Mutations in an antibody Fv modelled against PilN

The target is the fimbrial assembly protein PilN of Candidatus Electrothrix marina, possibly a single domain of it.

Target sequence: MPTSLDLHVTRLIVDQDSVELTGTTDAFKNVNTIKSLLAESDRYADVNIVSATNGKEGEGIRFEIKLQLAGAEGENP

Starting Fv: VH: QVQLQQSGAELVKPGASVKLSCKASGYTSLFMRFYWVKQRPGQGLEWIGEILLANGKTNFNEKFKSKATLTVDKSSSTAYMQLSSLTSEDSAVYYCTRKYSLKYWGQGTLVTVSA VL: DIQMTQSPASLSVSVGETVTITCRASENIEGYLAWYQQKQGKSPQLLVYATDLLADGVPSRFSGSGSGTQYSLKINSLQSEDFGSYYCQHTYNIPRTFGGGTKLEIK

In silico complex, binder last:
Amino acid sequence: MPTSLDLHVTRLIVDQDSVELTGTTDAFKNVNTIKSLLAESDRYADVNIVSATNGKEGEGIRFEIKLQLAGAEGENP
Amino acid sequence: QVQLQQSGAELVKPGASVKLSCKASGYTSLFMRFYWVKQRPGQGLEWIGEILLANGKTNFNEKFKSKATLTVDKSSSTAYMQLSSLTSEDSAVYYCTRKYSLKYWGQGTLVTVSA
Amino acid sequence: DIQMTQSPASLSVSVGETVTITCRASENIEGYLAWYQQKQGKSPQLLVYATDLLADGVPSRFSGSGSGTQYSLKINSLQSEDFGSYYCQHTYNIPRTFGGGTKLEIK
Repeated sequence: MPTSLDLHVTRLIVDQDSVELTGTTDAFKNVNTIKSLLAESDRYADVNIVSATNGKEGEGIRFEIKLQLAGAEGENP
Repeated sequence: QVQLQQSGAELVKPGASVKLSCKASGYTSLFMRFYWVKQRPGQGLEWIGEILLANGKTNFNEKFKSKATLTVDKSSSTAYMQLSSLTSEDSAVYYCTRKYSLKYWGQGTLVTVSA
Repeated sequence: DIQMTQSPASLSVSVGETVTITCRASENIEGYLAWYQQKQGKSPQLLVYATDLLADGVPSRFSGSGSGTQYSLKINSLQSEDFGSYYCQHTYNIPRTFGGGTKLEIK
């Protein structure tokens, strides 16, 4: 059971239809945990990890998550 | 106090269609998704697909794409699954669920396909 | 499709023992894995999501672990109410495939 979640938000850009969340954490697993928690909220039409990469020395893992606020239009595949 | 109330058991003939319903109550949101899961005796659980209440956008397990049609009614927070061209392989309990982690489950709807 | 291979298929154990159920994914699922318990005649119930996050109300004797393609559910000090069927499911991509299940029996 995780005892804590290391999360440092570095940028938050809020548009009419989306939120872009950029931050750092100390493990790749934490990015997936953050996505899972956001997806559970039912506050967003979609939650997508845009990137997760090793940062420069001392930065840990850099990530970007995009949150869709407006309902995505139905797409016929 | 989140609840998912599913429609009652169905006994249907091969070749027919059936439409199952799932009404959400308690906390609801236009951004909620409904998920559908099939359970045949002895075969475990199969993920059928999902639908977003806000816009009706769906994603399917390809196995079920021609069998199941998913729709929603925003005003009643109700999801529907229509199963077509029924065969004995479609006899199962069908569950609706909510939350990405499938936290909330309806009571299930038994569909029996019998000649 | 990502295949989920769950083992053992069945297990007979005594109350008080520690049980481990495993689930192997055919591809890296990056920790997007959930565990469900289903008692006979009932709907499944979420136990664990995101590998190791316990769902609300789940006793602390349950724990999840794993990474990559290998995941486990551990039940410490098994109680009589813990018997039933257990399923893993990946939540990595479409379709969100379940494992074949583990039937946990007393004795």

The site comprises a helical face from K29 to S41, the loop D42 to Y44, the strand residues A45 and D46, and the nearby loop residues L69 and A70. The light chain lies mainly along the helix, while the heavy chain covers the helix's end and the residues beyond. Numbering runs sequentially along each chain, and residues not marked heavy or light belong to the target.

All structures and binding outcomes here are computed, not measured. Each step mutates the incumbent, the best design so far, and is compared with it.

Step 1 introduces heavy K103->R, and the variant seems no different as a binder in the model. In CDR-H3, the lysine has no persistent target contact, whereas arginine forms a salt bridge with E40. Heavy S101 already hydrogen-bonds to that glutamate, so another partner may add little. The starting design remains the incumbent.

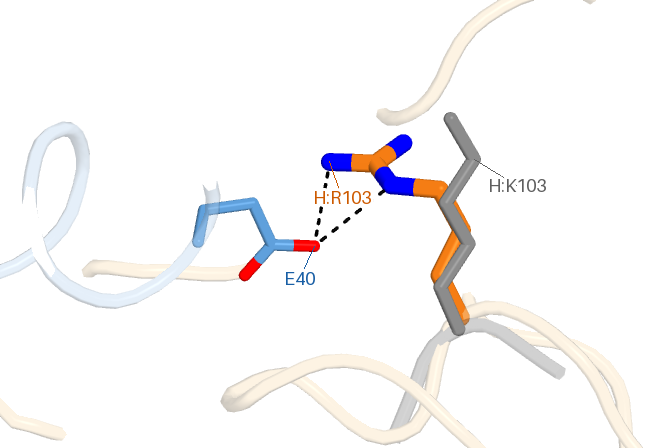
Heavy K103->R near E40, with the old side chain gray, the new one orange and target residues blue. Here and below, any dashes link polar atoms that lie close in one sampled model; the text counts only contacts that most of the models share.

For light Y49->S, in step 2, the model expects binding to fall sharply. This framework tyrosine rests against E40, and with serine the Fv cannot be placed reliably on the target. The small side chain probably removes a surface that supports the helix. Tyrosine stays.

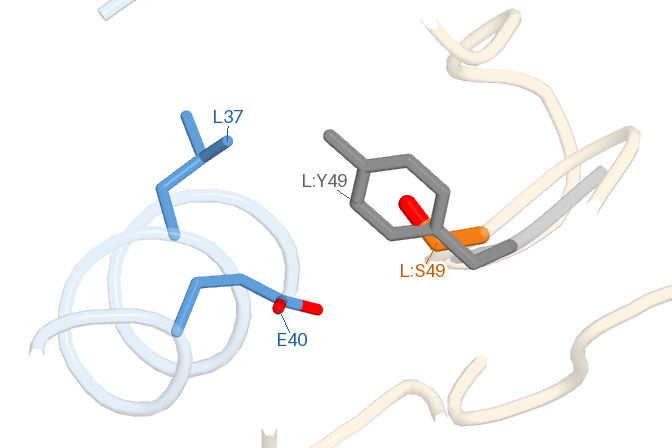
Light Y49->S with target L37 and E40.

Step 3 tests light Y49->K, and the predicted change in binding is a large decrease. Although lysine could in principle pair with E40, the model again finds no trustworthy arrangement. Both substitutions suggest that the broad ring supplies something that neither a hydroxyl nor a flexible positive chain replaces. The incumbent stands.

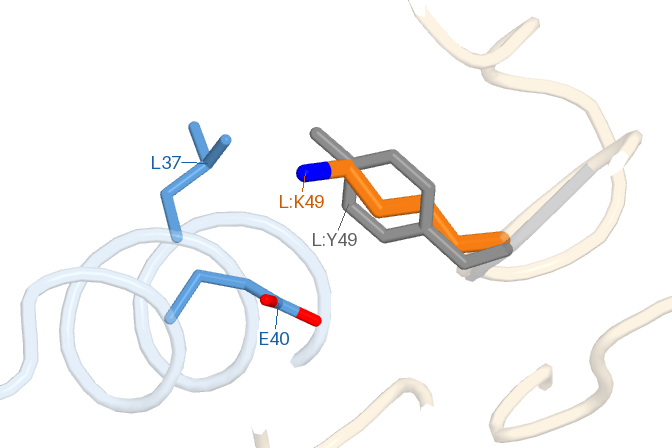
Light Y49->K, laid onto the earlier design's pose, with target L37 and E40.

With heavy F31->N in step 4, the predicted outlook for binding is strongly positive. In CDR-H1, phenylalanine lies against R43, Y44, A45, L69 and A70. Asparagine still touches R43 through A45 and adds hydrogen bonds to the backbone of R43, A70 and G71, so its amide appears to satisfy exposed main-chain groups that a phenyl ring cannot.

The pose also shifts: heavy R33 gains a salt bridge with D46, heavy A54 meets A70, and light L53 leaves P2. Part of the gain may come from this reseating. The variant becomes the incumbent.

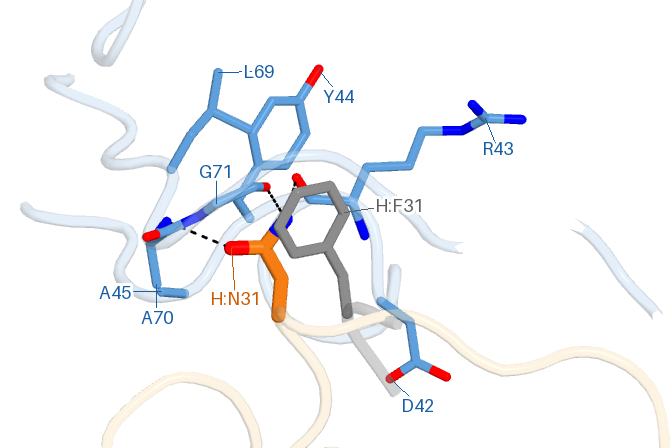
Heavy F31->N with target D42 through A45 and L69 through G71.

With light G31->Y applied in step 5, modelled binding is enhanced. Glycine offers the target no side chain at this CDR-L1 position, whereas tyrosine lies against K29 and N32. The added surface apparently outweighs the loss of a backbone hydrogen bond from light E30 to N32. The incumbent now carries heavy F31->N + light G31->Y.

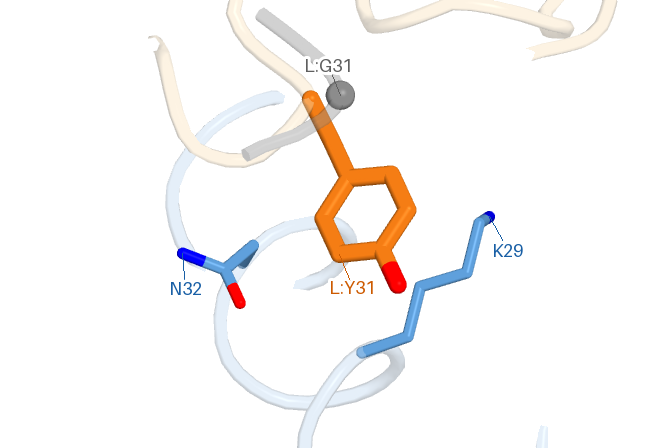
Light G31->Y with target K29 and N32.

Step 6 repeats heavy K103->R on this background, and predicted affinity is maintained. Arginine again bridges to E40 where lysine makes no lasting contact, reinforcing the impression that this extra charge pair is dispensable. It is not carried forward.

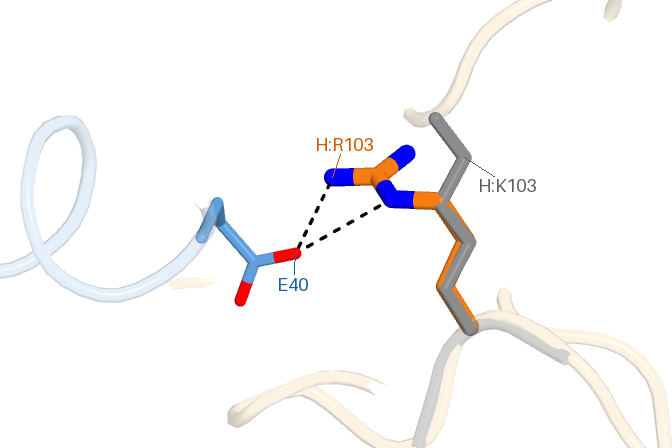
Heavy K103->R with target E40.

In step 7, the light E30->D variant is modelled as a comparable binder. The CDR-L1 glutamate only grazes N32, while aspartate restores the backbone hydrogen bond to it. Light Y49 meanwhile loses a contact with L37, and the changes may offset each other. The incumbent is kept.

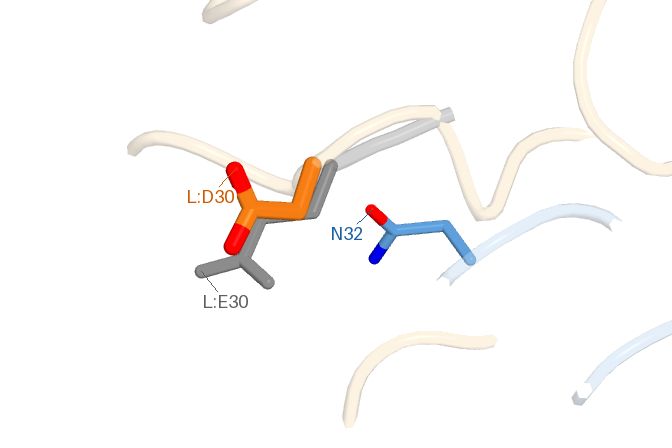
Light E30->D with target N32.

For light Y31->N, in step 8, binding is expected to fall. Asparagine, like the original glycine, fails to hold the ring's contacts with K29 and N32. Light E30 regains its hydrogen bond, but the salt bridge from light D52 to K29 disappears, as does close packing between heavy S29 and D42. Side-chain bulk seems useful here, and tyrosine is retained.

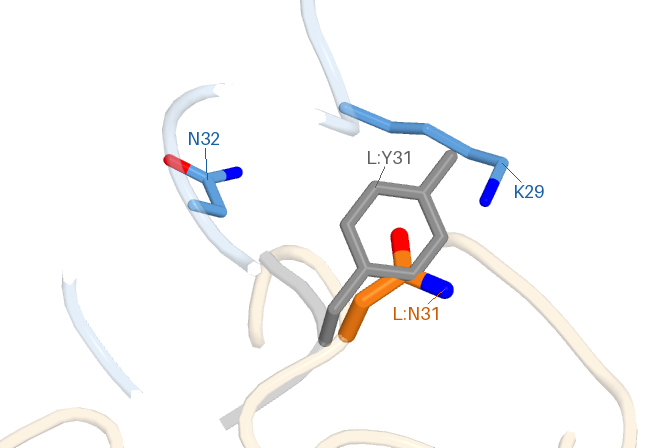
Light Y31->N with target K29 and N32.

Step 9 brings heavy G26->Y, with essentially no change in computed binding. Neither residue engages the target consistently from this CDR-H1 position, so the ring presumably has nothing to settle against. Glycine stays.

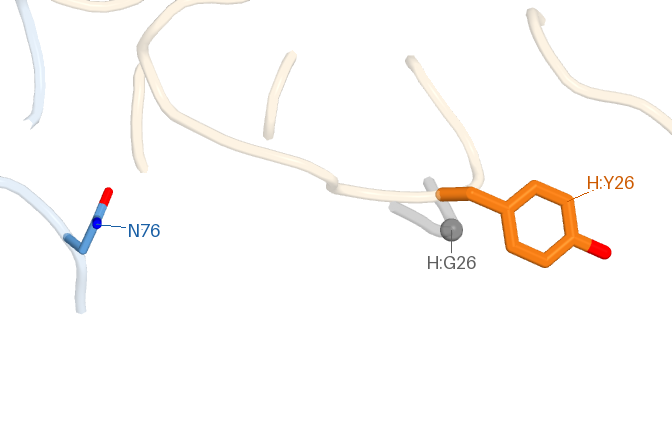
Heavy G26->Y with target N76.

For light Y32->N, in step 10, the predicted outlook is neutral. The CDR-L1 tyrosine hydrogen-bonds to target N32 and leans on it and K35, whereas asparagine hydrogen-bonds to both. Light E30 and light A50 gain backbone hydrogen bonds to target N32 and K29, respectively. Light Y49 trades L37 for S36, and heavy S29 loses packing against D42. Polar contacts appear to compensate for the ring, but the incumbent stands.

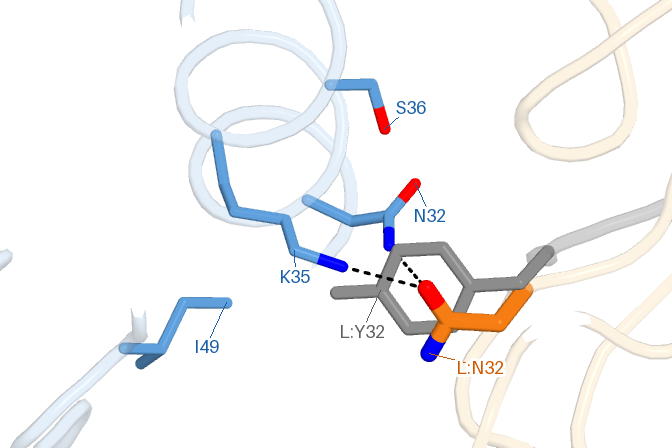
Light Y32->N with target N32, K35, S36 and I49.

With heavy Y27->F applied in step 11, binding is predicted to be maintained. Removing the hydroxyl ends a marginal CDR-H1 contact with D42 and R43, while light E30 recovers its hydrogen bond to N32. The hydroxyl seems to contribute little, and the mutation is not adopted.

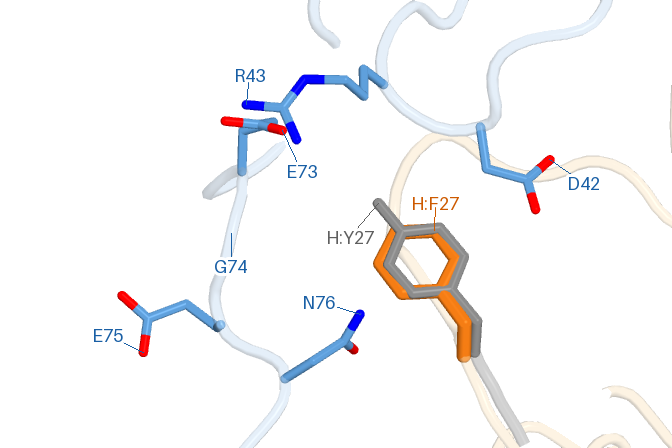
Heavy Y27->F with target D42, R43 and E73 through N76.

In step 12, light L53->E decreases predicted affinity. The CDR-L2 leucine covers T33 and L37, but glutamate keeps only T33. A carboxylate is probably a poor neighbor for the hydrophobic L37, and the return of the light E30 hydrogen bond does not make up the loss. Leucine is retained.

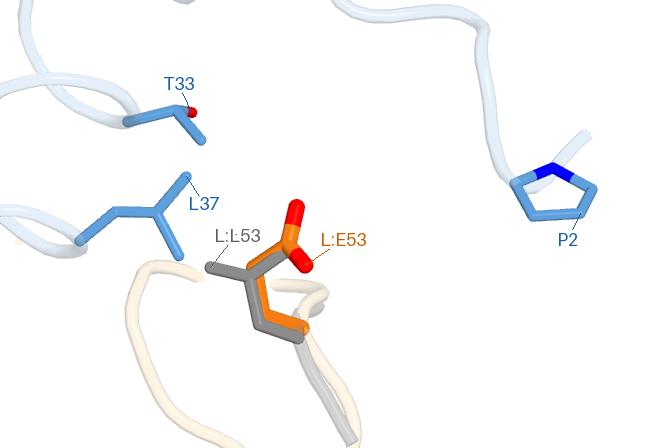
Light L53->E with target P2, T33 and L37.

Step 13 tests heavy Y100->S, which appears equivalent as a binder in the model. The CDR-H3 tyrosine sits against A39, whereas serine hydrogen-bonds to the A39 backbone and to E40, and light Y49 loses contact with L37. This end of the helix seems to accept either packing or hydrogen bonding. The incumbent is unchanged.

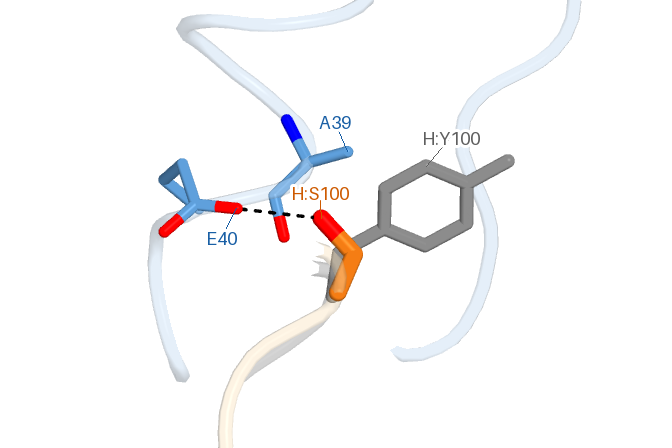
Heavy Y100->S with target A39 and E40.

For heavy K99->R, in step 14, the model expects binding to hold. Both residues reach from CDR-H3 to form a salt bridge with D42 and a hydrogen bond to the E40 backbone. Arginine also lies against E40, but the shared positive charge is probably what counts. Lysine stays.

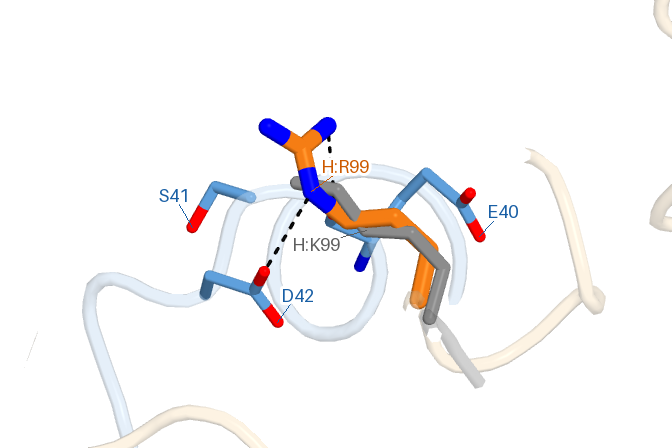
Heavy K99->R with target E40, S41 and D42.

Step 15 introduces light T91->Q, and computed binding increases. Neither residue at this CDR-L3 position contacts the target steadily, and packing is lost between heavy S29 and D42 and between light Y49 and L37. The contacts therefore do not explain the gain. The variant becomes the incumbent.

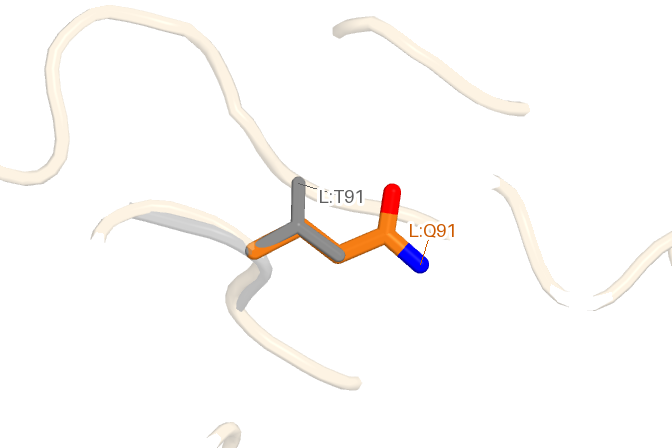
Light T91->Q, with no target residue close enough to be drawn.

The best design overall is heavy F31->N + light G31->Y + light T91->Q. It has a confidently modelled interface and is predicted to bind far better than the start.

Final Fv: VH: QVQLQQSGAELVKPGASVKLSCKASGYTSLNMRFYWVKQRPGQGLEWIGEILLANGKTNFNEKFKSKATLTVDKSSSTAYMQLSSLTSEDSAVYYCTRKYSLKYWGQGTLVTVSA VL: DIQMTQSPASLSVSVGETVTITCRASENIEYYLAWYQQKQGKSPQLLVYATDLLADGVPSRFSGSGSGTQYSLKINSLQSEDFGSYYCQHQYNIPRTFGGGTKLEIK

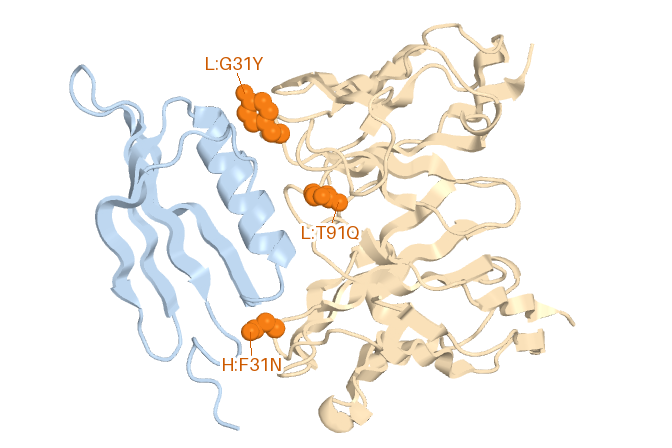
The whole final complex, with the target pale blue, the Fv pale orange and side chains that differ from the start as orange spheres.

The predictions favor a heavy chain that meets the target's loops with polar groups. Asparagine at heavy 31 suits the backbone around R43 and A70 far better than phenylalanine. Positive side chains at heavy 98 and 99 pair with D42, heavy R33 pairs with D46, and heavy S101 hydrogen-bonds to E40, although among these only heavy 99 is varied.

Along the helix, the predictions favor tyrosine at light 49 against E40, tyrosine at light 31 over K29 and N32, and leucine at light 53 against T33 and L37. Glutamine at light 91 is also preferred, for unclear reasons. Light 32 and heavy 100 tolerate either tyrosine or the smaller polar residue tested, while arginine at heavy 103 and a ring at heavy 26 bring no predicted gain. The choices to avoid are serine or lysine at light 49, glycine or asparagine at light 31, and glutamate at light 53.